Client: The target is the HMA domain-containing protein from Sulfolobus acidocaldarius.

Target sequence: MDEFNKKEINNELRVMRFQVFDVECGNCVYKIKRALATLPDVVDINITPDFDNSKAVVILRYKGNLDKREIEEILKEISEESPYHEYKAVWES

Starting nanobody, numbered straight along the chain: DVQLVESGGGLVNPGGSLRLSCAASGRTISTYLTGWFRQAPGKEREFVVAILNRVALDDAVSLEGRFTISRDNAKNTVYLQINSLRPEDTAVYYCASTPNVLSFSPPDPSDYDYWGQGTLVTVSS

Backbone model:
């Protein structure tokens, strides 16, 4: 019965903020948004790029629970599709 | 099996606004990647914006916030709100949709399975 409770049910809107490195152009922004949009219960994704420093700030708004590891896994997936980019999340303390 | 019909195009003055509609039939597209492309005379078809689930997808630098995508799941319809219209926005606007949401390539017309016939937007000069 653990599958019933692995994903905590939470209807409150929550926010997750992190940086992603190796973000160099608008295509990088698109790919990251599209990948993050597949995550369950994400309702908004704001990406503010800083292309001169090859990074972006990401703000996710979501319902329910979202684990940092899920973010890291999806960034790993899109990095494996690209010979030119390795997207990596950096968590702000 | 999915038909897309665009509407809402027309002639507008610079600085005006239009809302384009993309009505889908045959299947529910609420979980599809659905978006808008445009093609001006003599130019390649250009990505405008897409929506996946509740998230608008753009490249953050190309549209200056003038283009807003939204959806109405009850009507199986996706909308494109175009504000602050300029003569260079003159184009045929196409709606496109695909159930293939796990491809993460750059936005390209070849990513989309279903296409409407387009709606013409003309911005007077």

Consultant: Every structure and change in binding here comes from computer prediction, with nothing measured in the lab.

Client: The first step combines A56R and S103F. Does that variant hold onto the target as well as before?

Consultant: No, it is predicted to hold on far less well. The binder's A56, in CDR2, makes a backbone hydrogen bond to target K33, while its S103, in CDR3, only grazes target R34. With both enlarged, no reliable binding pose emerges. Crowding against the target helix is plausible, but either swap could be responsible. The starting sequence remains the working design.

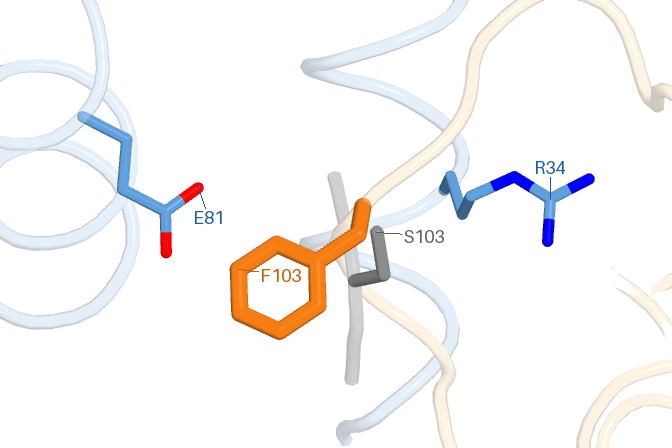
S103F is shown near target R34 and E81, with the old side chain gray, the new one orange and the target's residues blue. The close-ups each come from a single predicted structure, whose polar contacts are dashed; the text goes by what most predictions agree on, which may be fewer bonds.

Client: Does a variant with L57F and F104W bind more tightly than the working design?

Consultant: No, predicted binding is essentially unchanged. In CDR2, L57 rests against target Y30, K33 and R34, and phenylalanine keeps these while reaching A37. In CDR3, F104 lies against target E81. Tryptophan packs against K31, E81 and S82, with a hydrogen bond from its backbone to K31 and another to the backbone of E81. The larger rings fit, yet the added contacts bring no net gain, so neither swap is kept.

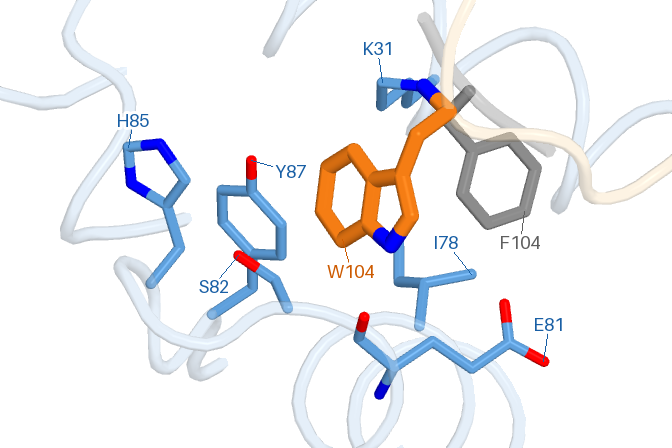
F104W is shown among target K31, I78, E81, S82, H85 and Y87, with the old binder laid onto the new pose.

Client: Is R54T an upgrade for binding?

Consultant: Yes, it's a predicted upgrade. The binder's R54, in CDR2, leans on V43 in a target strand, whereas threonine hydrogen-bonds to the backbone of V43. A short side chain with a hydroxyl can meet an exposed backbone group while giving up less freedom than a long, flexible arginine, which may explain the gain. R54T enters the working design.

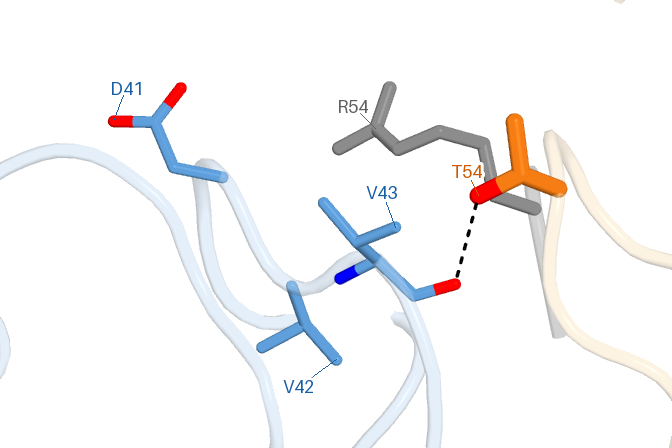
R54T is shown beside target D41, V42 and V43.

Client: Is L52H with P107V likely to gain or lose affinity?

Consultant: It is likely to lose a great deal. The binder's L52, in CDR2, packs against target A37, and P107, in CDR3, against target Y30. The variant has no dependable pose. Histidine brings polarity to a nonpolar contact, and valine gives up proline's rigid ring, so either could do the damage. Both are dropped.

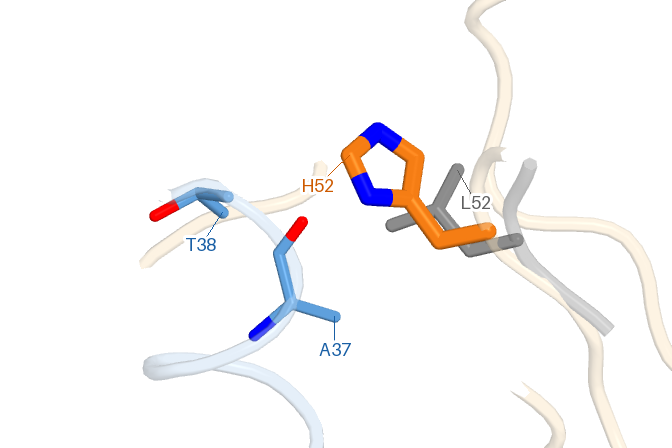
L52H is shown next to target A37 and T38.

Client: Would the binder bind better or worse after A56H and S103N?

Consultant: Much worse, by the prediction. In the working design, the binder's A56 and S103 make backbone hydrogen bonds to target K33 and R34 respectively, and the variant finds no convincing placement. A backbone bond needs no particular side chain, but a new one could shift the loop that presents it. The contacts don't settle which swap matters, and neither stays.

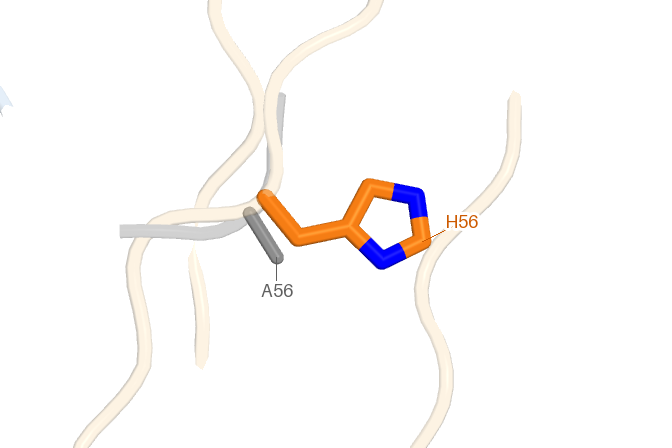
A56H is shown with no target residue close enough to be drawn.

Client: I only have budget for variants that improve binding. Does L33A with F104W qualify?

Consultant: It doesn't; predicted binding falls sharply. The binder's L33, in CDR1, packs against target R34, and F104 now lies against target A35, I78 and E81, spanning two helices. The variant's position is unresolved. Tryptophan is tolerated in the second step, so I suspect alanine leaves R34 unsupported, though the rest of the binder differs between those steps. We keep neither.

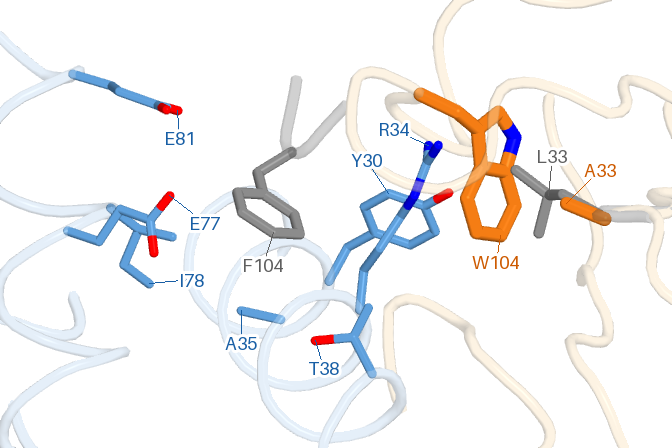
F104W and L33A are shown with target Y30, R34, A35, T38, E77, I78 and E81, the variant laid onto the earlier design's pose.

Client: With V55Y and F104D, does the binder still hold on as well?

Consultant: No, its predicted hold is much weaker. The binder's V55, in CDR2, sits between target A37 on the helix and I45 on the strand, a nonpolar spot that may be too tight for tyrosine. Aspartate at 104 trades the ring against I78 and E81 for a negative charge that E81 could repel. No trustworthy pose remains to tell these explanations apart, and the pair is set aside.

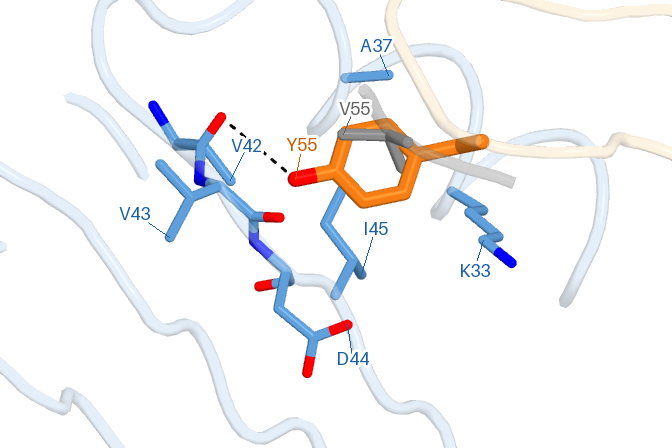
V55Y is shown with target K33, A37, V42, V43, D44 and I45.

Client: Does P107R alone bind more tightly than the working design?

Consultant: No, binding is predicted to be far weaker. The binder's P107 lies on target Y30, and with arginine there the complex has no well-defined arrangement. This loss belongs to one swap. Proline both restrains a backbone and packs well on aromatic rings, so arginine probably sacrifices loop shape, that fit, or both. P107 stays.

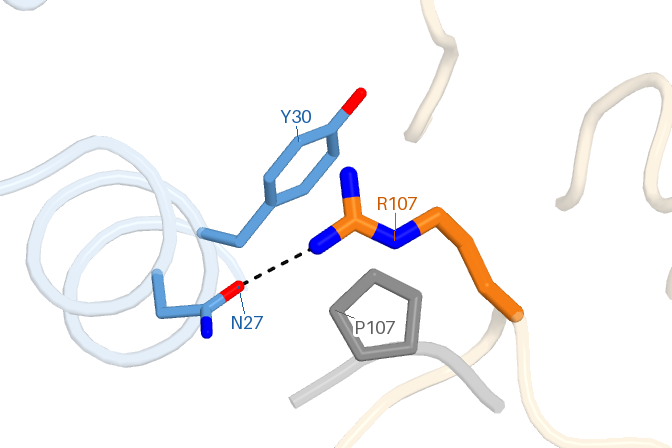
P107R is shown near target N27 and Y30.

Client: Is V55L together with S103E an upgrade?

Consultant: No, it's a large predicted downgrade. The binder's V55 packs on target A37 and I45, and S103 bonds through its backbone to target R34, but the variant cannot be placed with any certainty. Leucine keeps the nonpolar character while changing size and branching. Glutamate might seem a partner for R34, yet it also brings negative charge toward the region of target E81. The cause is open, and both are discarded.

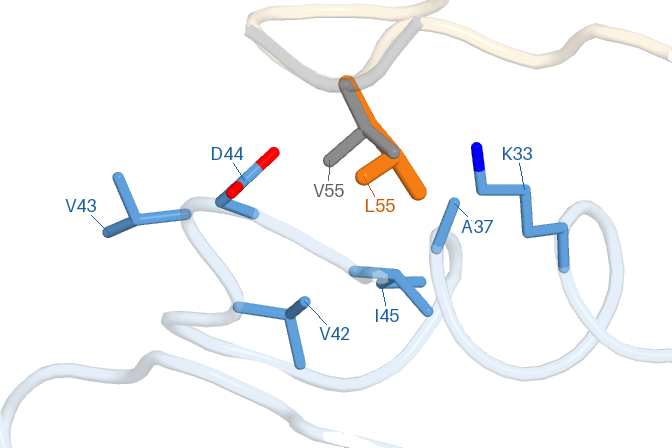
V55L is shown with target K33, A37, V42, V43, D44 and I45, the variant laid onto the earlier design's pose.

Client: Should F104W with P107G gain or lose affinity?

Consultant: Expect a heavy loss. The binder's F104 covers target A35, I78 and E81, and P107 meets target Y30, while the variant has no credible pose. Glycine removes the proline ring and loosens the backbone. Given the P107R result, it is the likelier culprit, although tryptophan may contribute. The working design is unchanged.

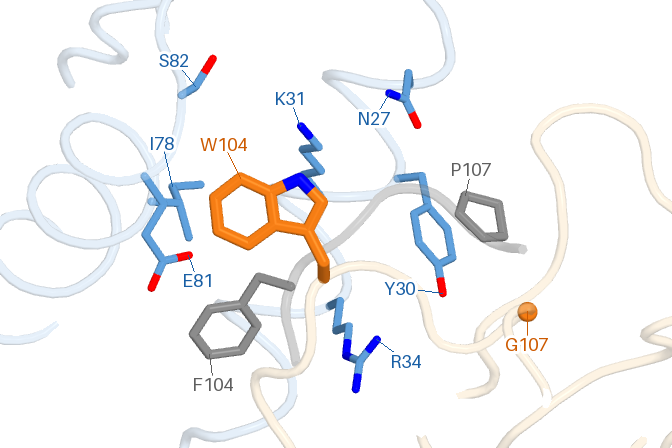
F104W and P107G are shown with target N27, Y30, K31, R34, I78, E81 and S82.

Client: Would binding be better or worse after A56V and L57A?

Consultant: Far worse, according to the prediction. The binder's A56 supplies the backbone bond to target K33, and L57 covers target Y30, K33 and R34. No clear docking survives the swaps. Alanine would strip away most of that cover, and branched valine could distort the neighboring backbone. Neither is carried forward.

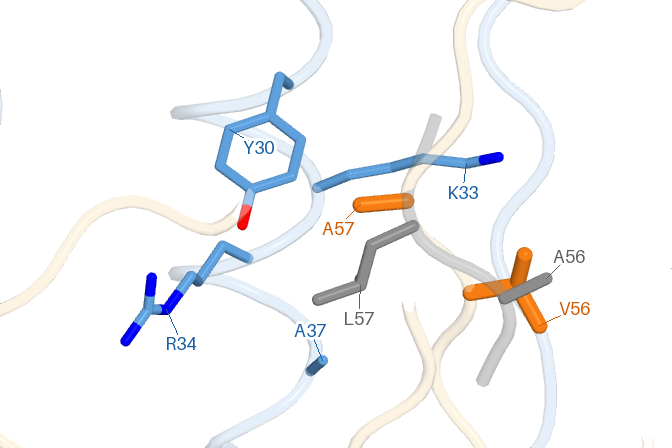
L57A and A56V are shown with target Y30, K33, R34 and A37, the variant laid onto the earlier design's pose.

Client: On my budget, does L57I with P107I qualify as an improvement?

Consultant: It doesn't; computed binding drops steeply. The binder's L57 and P107 both press on target Y30, and the variant has no settled pose. Both replacements are hydrophobic, so that property alone seems insufficient here. Isoleucine branches closer to the backbone than leucine does, but losing the proline could explain the result by itself. Both originals stay.

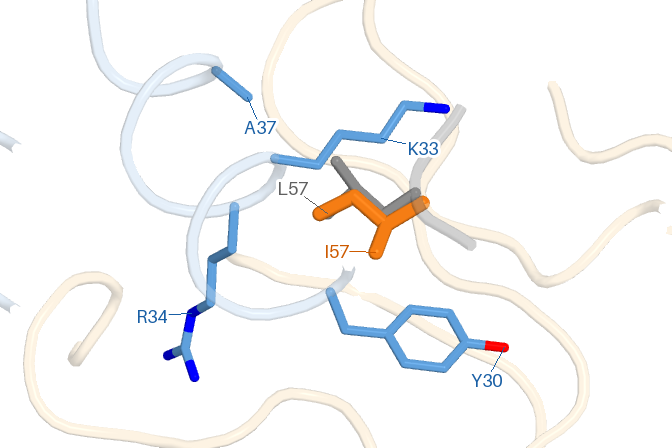
L57I is shown against target Y30, K33, R34 and A37.

Client: Does the variant with L33M and A56K hold on as well as before?

Consultant: No, the predicted grip is far poorer. The binder's L33 supports target R34, and A56 bonds to target K33, but the variant yields no pose to rely on. Methionine is more flexible than leucine, and lysine adds length and positive charge near an already positive helix face. Every larger residue tried at 56 accompanies a large loss, though always alongside another swap. We leave this pair out.

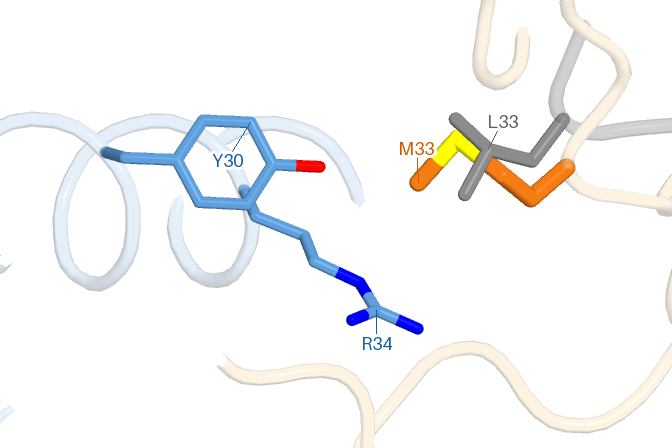
L33M is shown near target Y30 and R34.

Client: Does S103K with F104Q bind more tightly than the working design?

Consultant: Yes, it is predicted to bind more tightly. The binder's S103 has its backbone bond to target R34, and F104 packs on target A35, I78 and E81. Afterwards, K103 has no consistent target contact and Q104 merely brushes target K31, so the contacts don't explain the gain. A positive residue and a neutral polar one might suit the acidic neighborhood of target E77 and E81, but that is conjecture. Both join the working design, with the credit undivided.

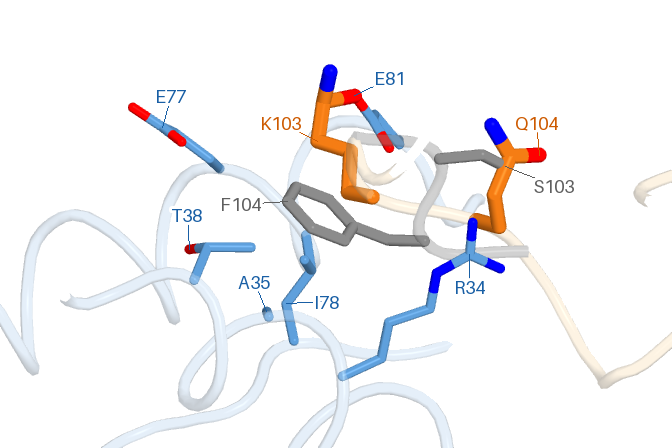
F104Q and S103K are shown with target R34, A35, T38, E77, I78 and E81.

Client: Is L33F with Y112I an upgrade?

Consultant: No, the prediction is a severe downgrade. The binder's L33 packs on target R34, whereas phenylalanine only skims target Y30. In CDR3, Y112 lightly touches Y30, and isoleucine makes no lasting contact. Binder S105 gains packing on target Y30 and K31, but binder A60 loses target P49 and N100 loses its backbone bond to R34. This suggests a shifted interface with poorer support for R34. Neither swap is kept.

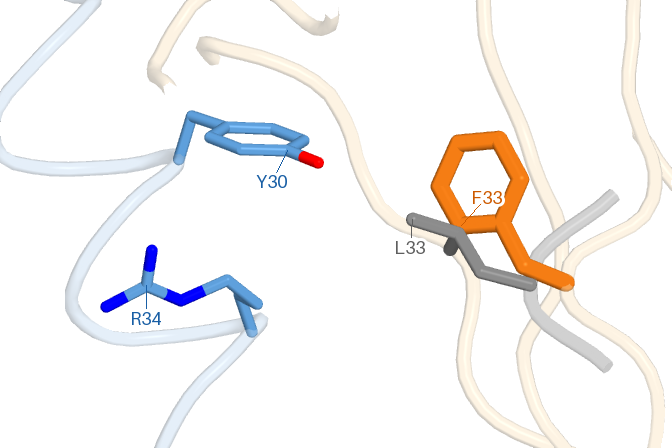
L33F is shown beside target Y30 and R34.

Client: Is L33I with D59N likely to gain or lose affinity?

Consultant: It is likely to gain. The binder's I33 packs on target R34 as leucine does, and N59, in CDR2, lies against target G26 as aspartate does. The differences appear elsewhere: binder A56 regains its backbone bond to target K33, Y112 hydrogen-bonds to target Y30, and V61 loses its packing on target F51. Altered branching or the removed charge may let the loops settle better, though neither swap is tested alone. Both are carried forward.

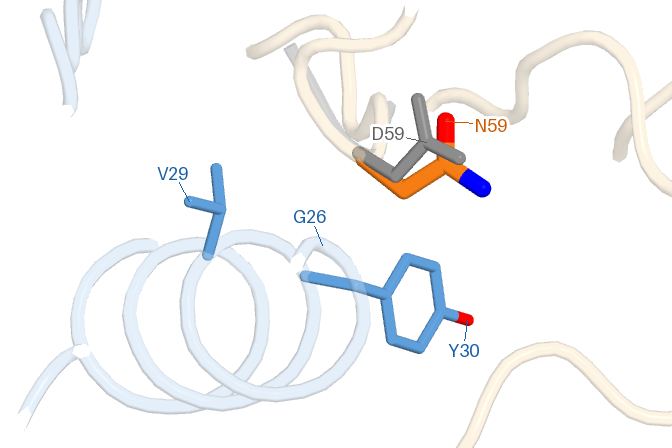
D59N is shown near target G26, V29 and Y30.

Client: Which design comes out best overall?

Consultant: The one carrying L33I, R54T, D59N, S103K and F104Q. It is predicted to bind far better than the start, with a confidently modelled interface.

Final sequence: DVQLVESGGGLVNPGGSLRLSCAASGRTISTYITGWFRQAPGKEREFVVAILNTVALDNAVSLEGRFTISRDNAKNTVYLQINSLRPEDTAVYYCASTPNVLKQSPPDPSDYDYWGQGTLVTVSS

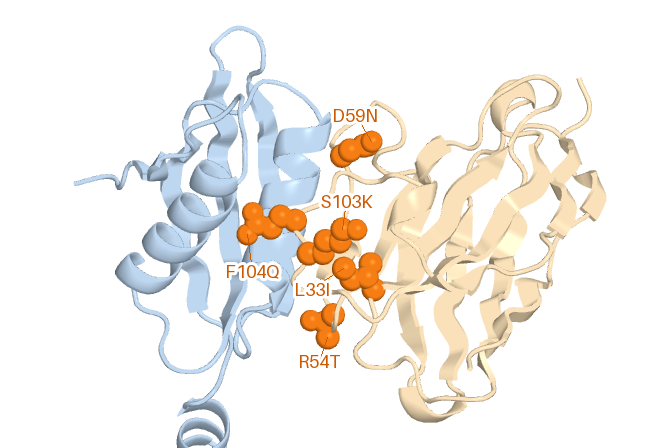
The whole final complex is shown with the target pale blue, the binder pale orange and the side chains that differ from the start as orange spheres.

Client: So what does this target want from a binder?

Consultant: The predictions favor close coverage of the target helix bearing Y30, K33, R34 and A37. Target Y30 takes packing from binder F47, L57 and P107, plus a hydrogen bond from Y112. The target's positive K33 and R34 form salt bridges with binder D58 and D111 respectively, reinforced by backbone bonds from A56 to K33 and from N100 and K103 to R34. Binder I33 adds aliphatic support for R34.

Toward the strand, the predictions favor compact residues: L52 and V55 against target A37, V55 against I45, and the polar N53 and T54 bonding to the backbone of A37 and V43. Binder 104 need not be aromatic, since glutamine packs on target I78 and E81 in the final model, with lysine beside it at 103.

The clearest things to avoid are losing the proline at binder 107 and returning to arginine at 54. Less certainly, because those swaps come in pairs, the predictions disfavor enlarging 55 or 56, trimming 33 or 57 to alanine, an aromatic ring at 33, and acidic residues at 103 or 104.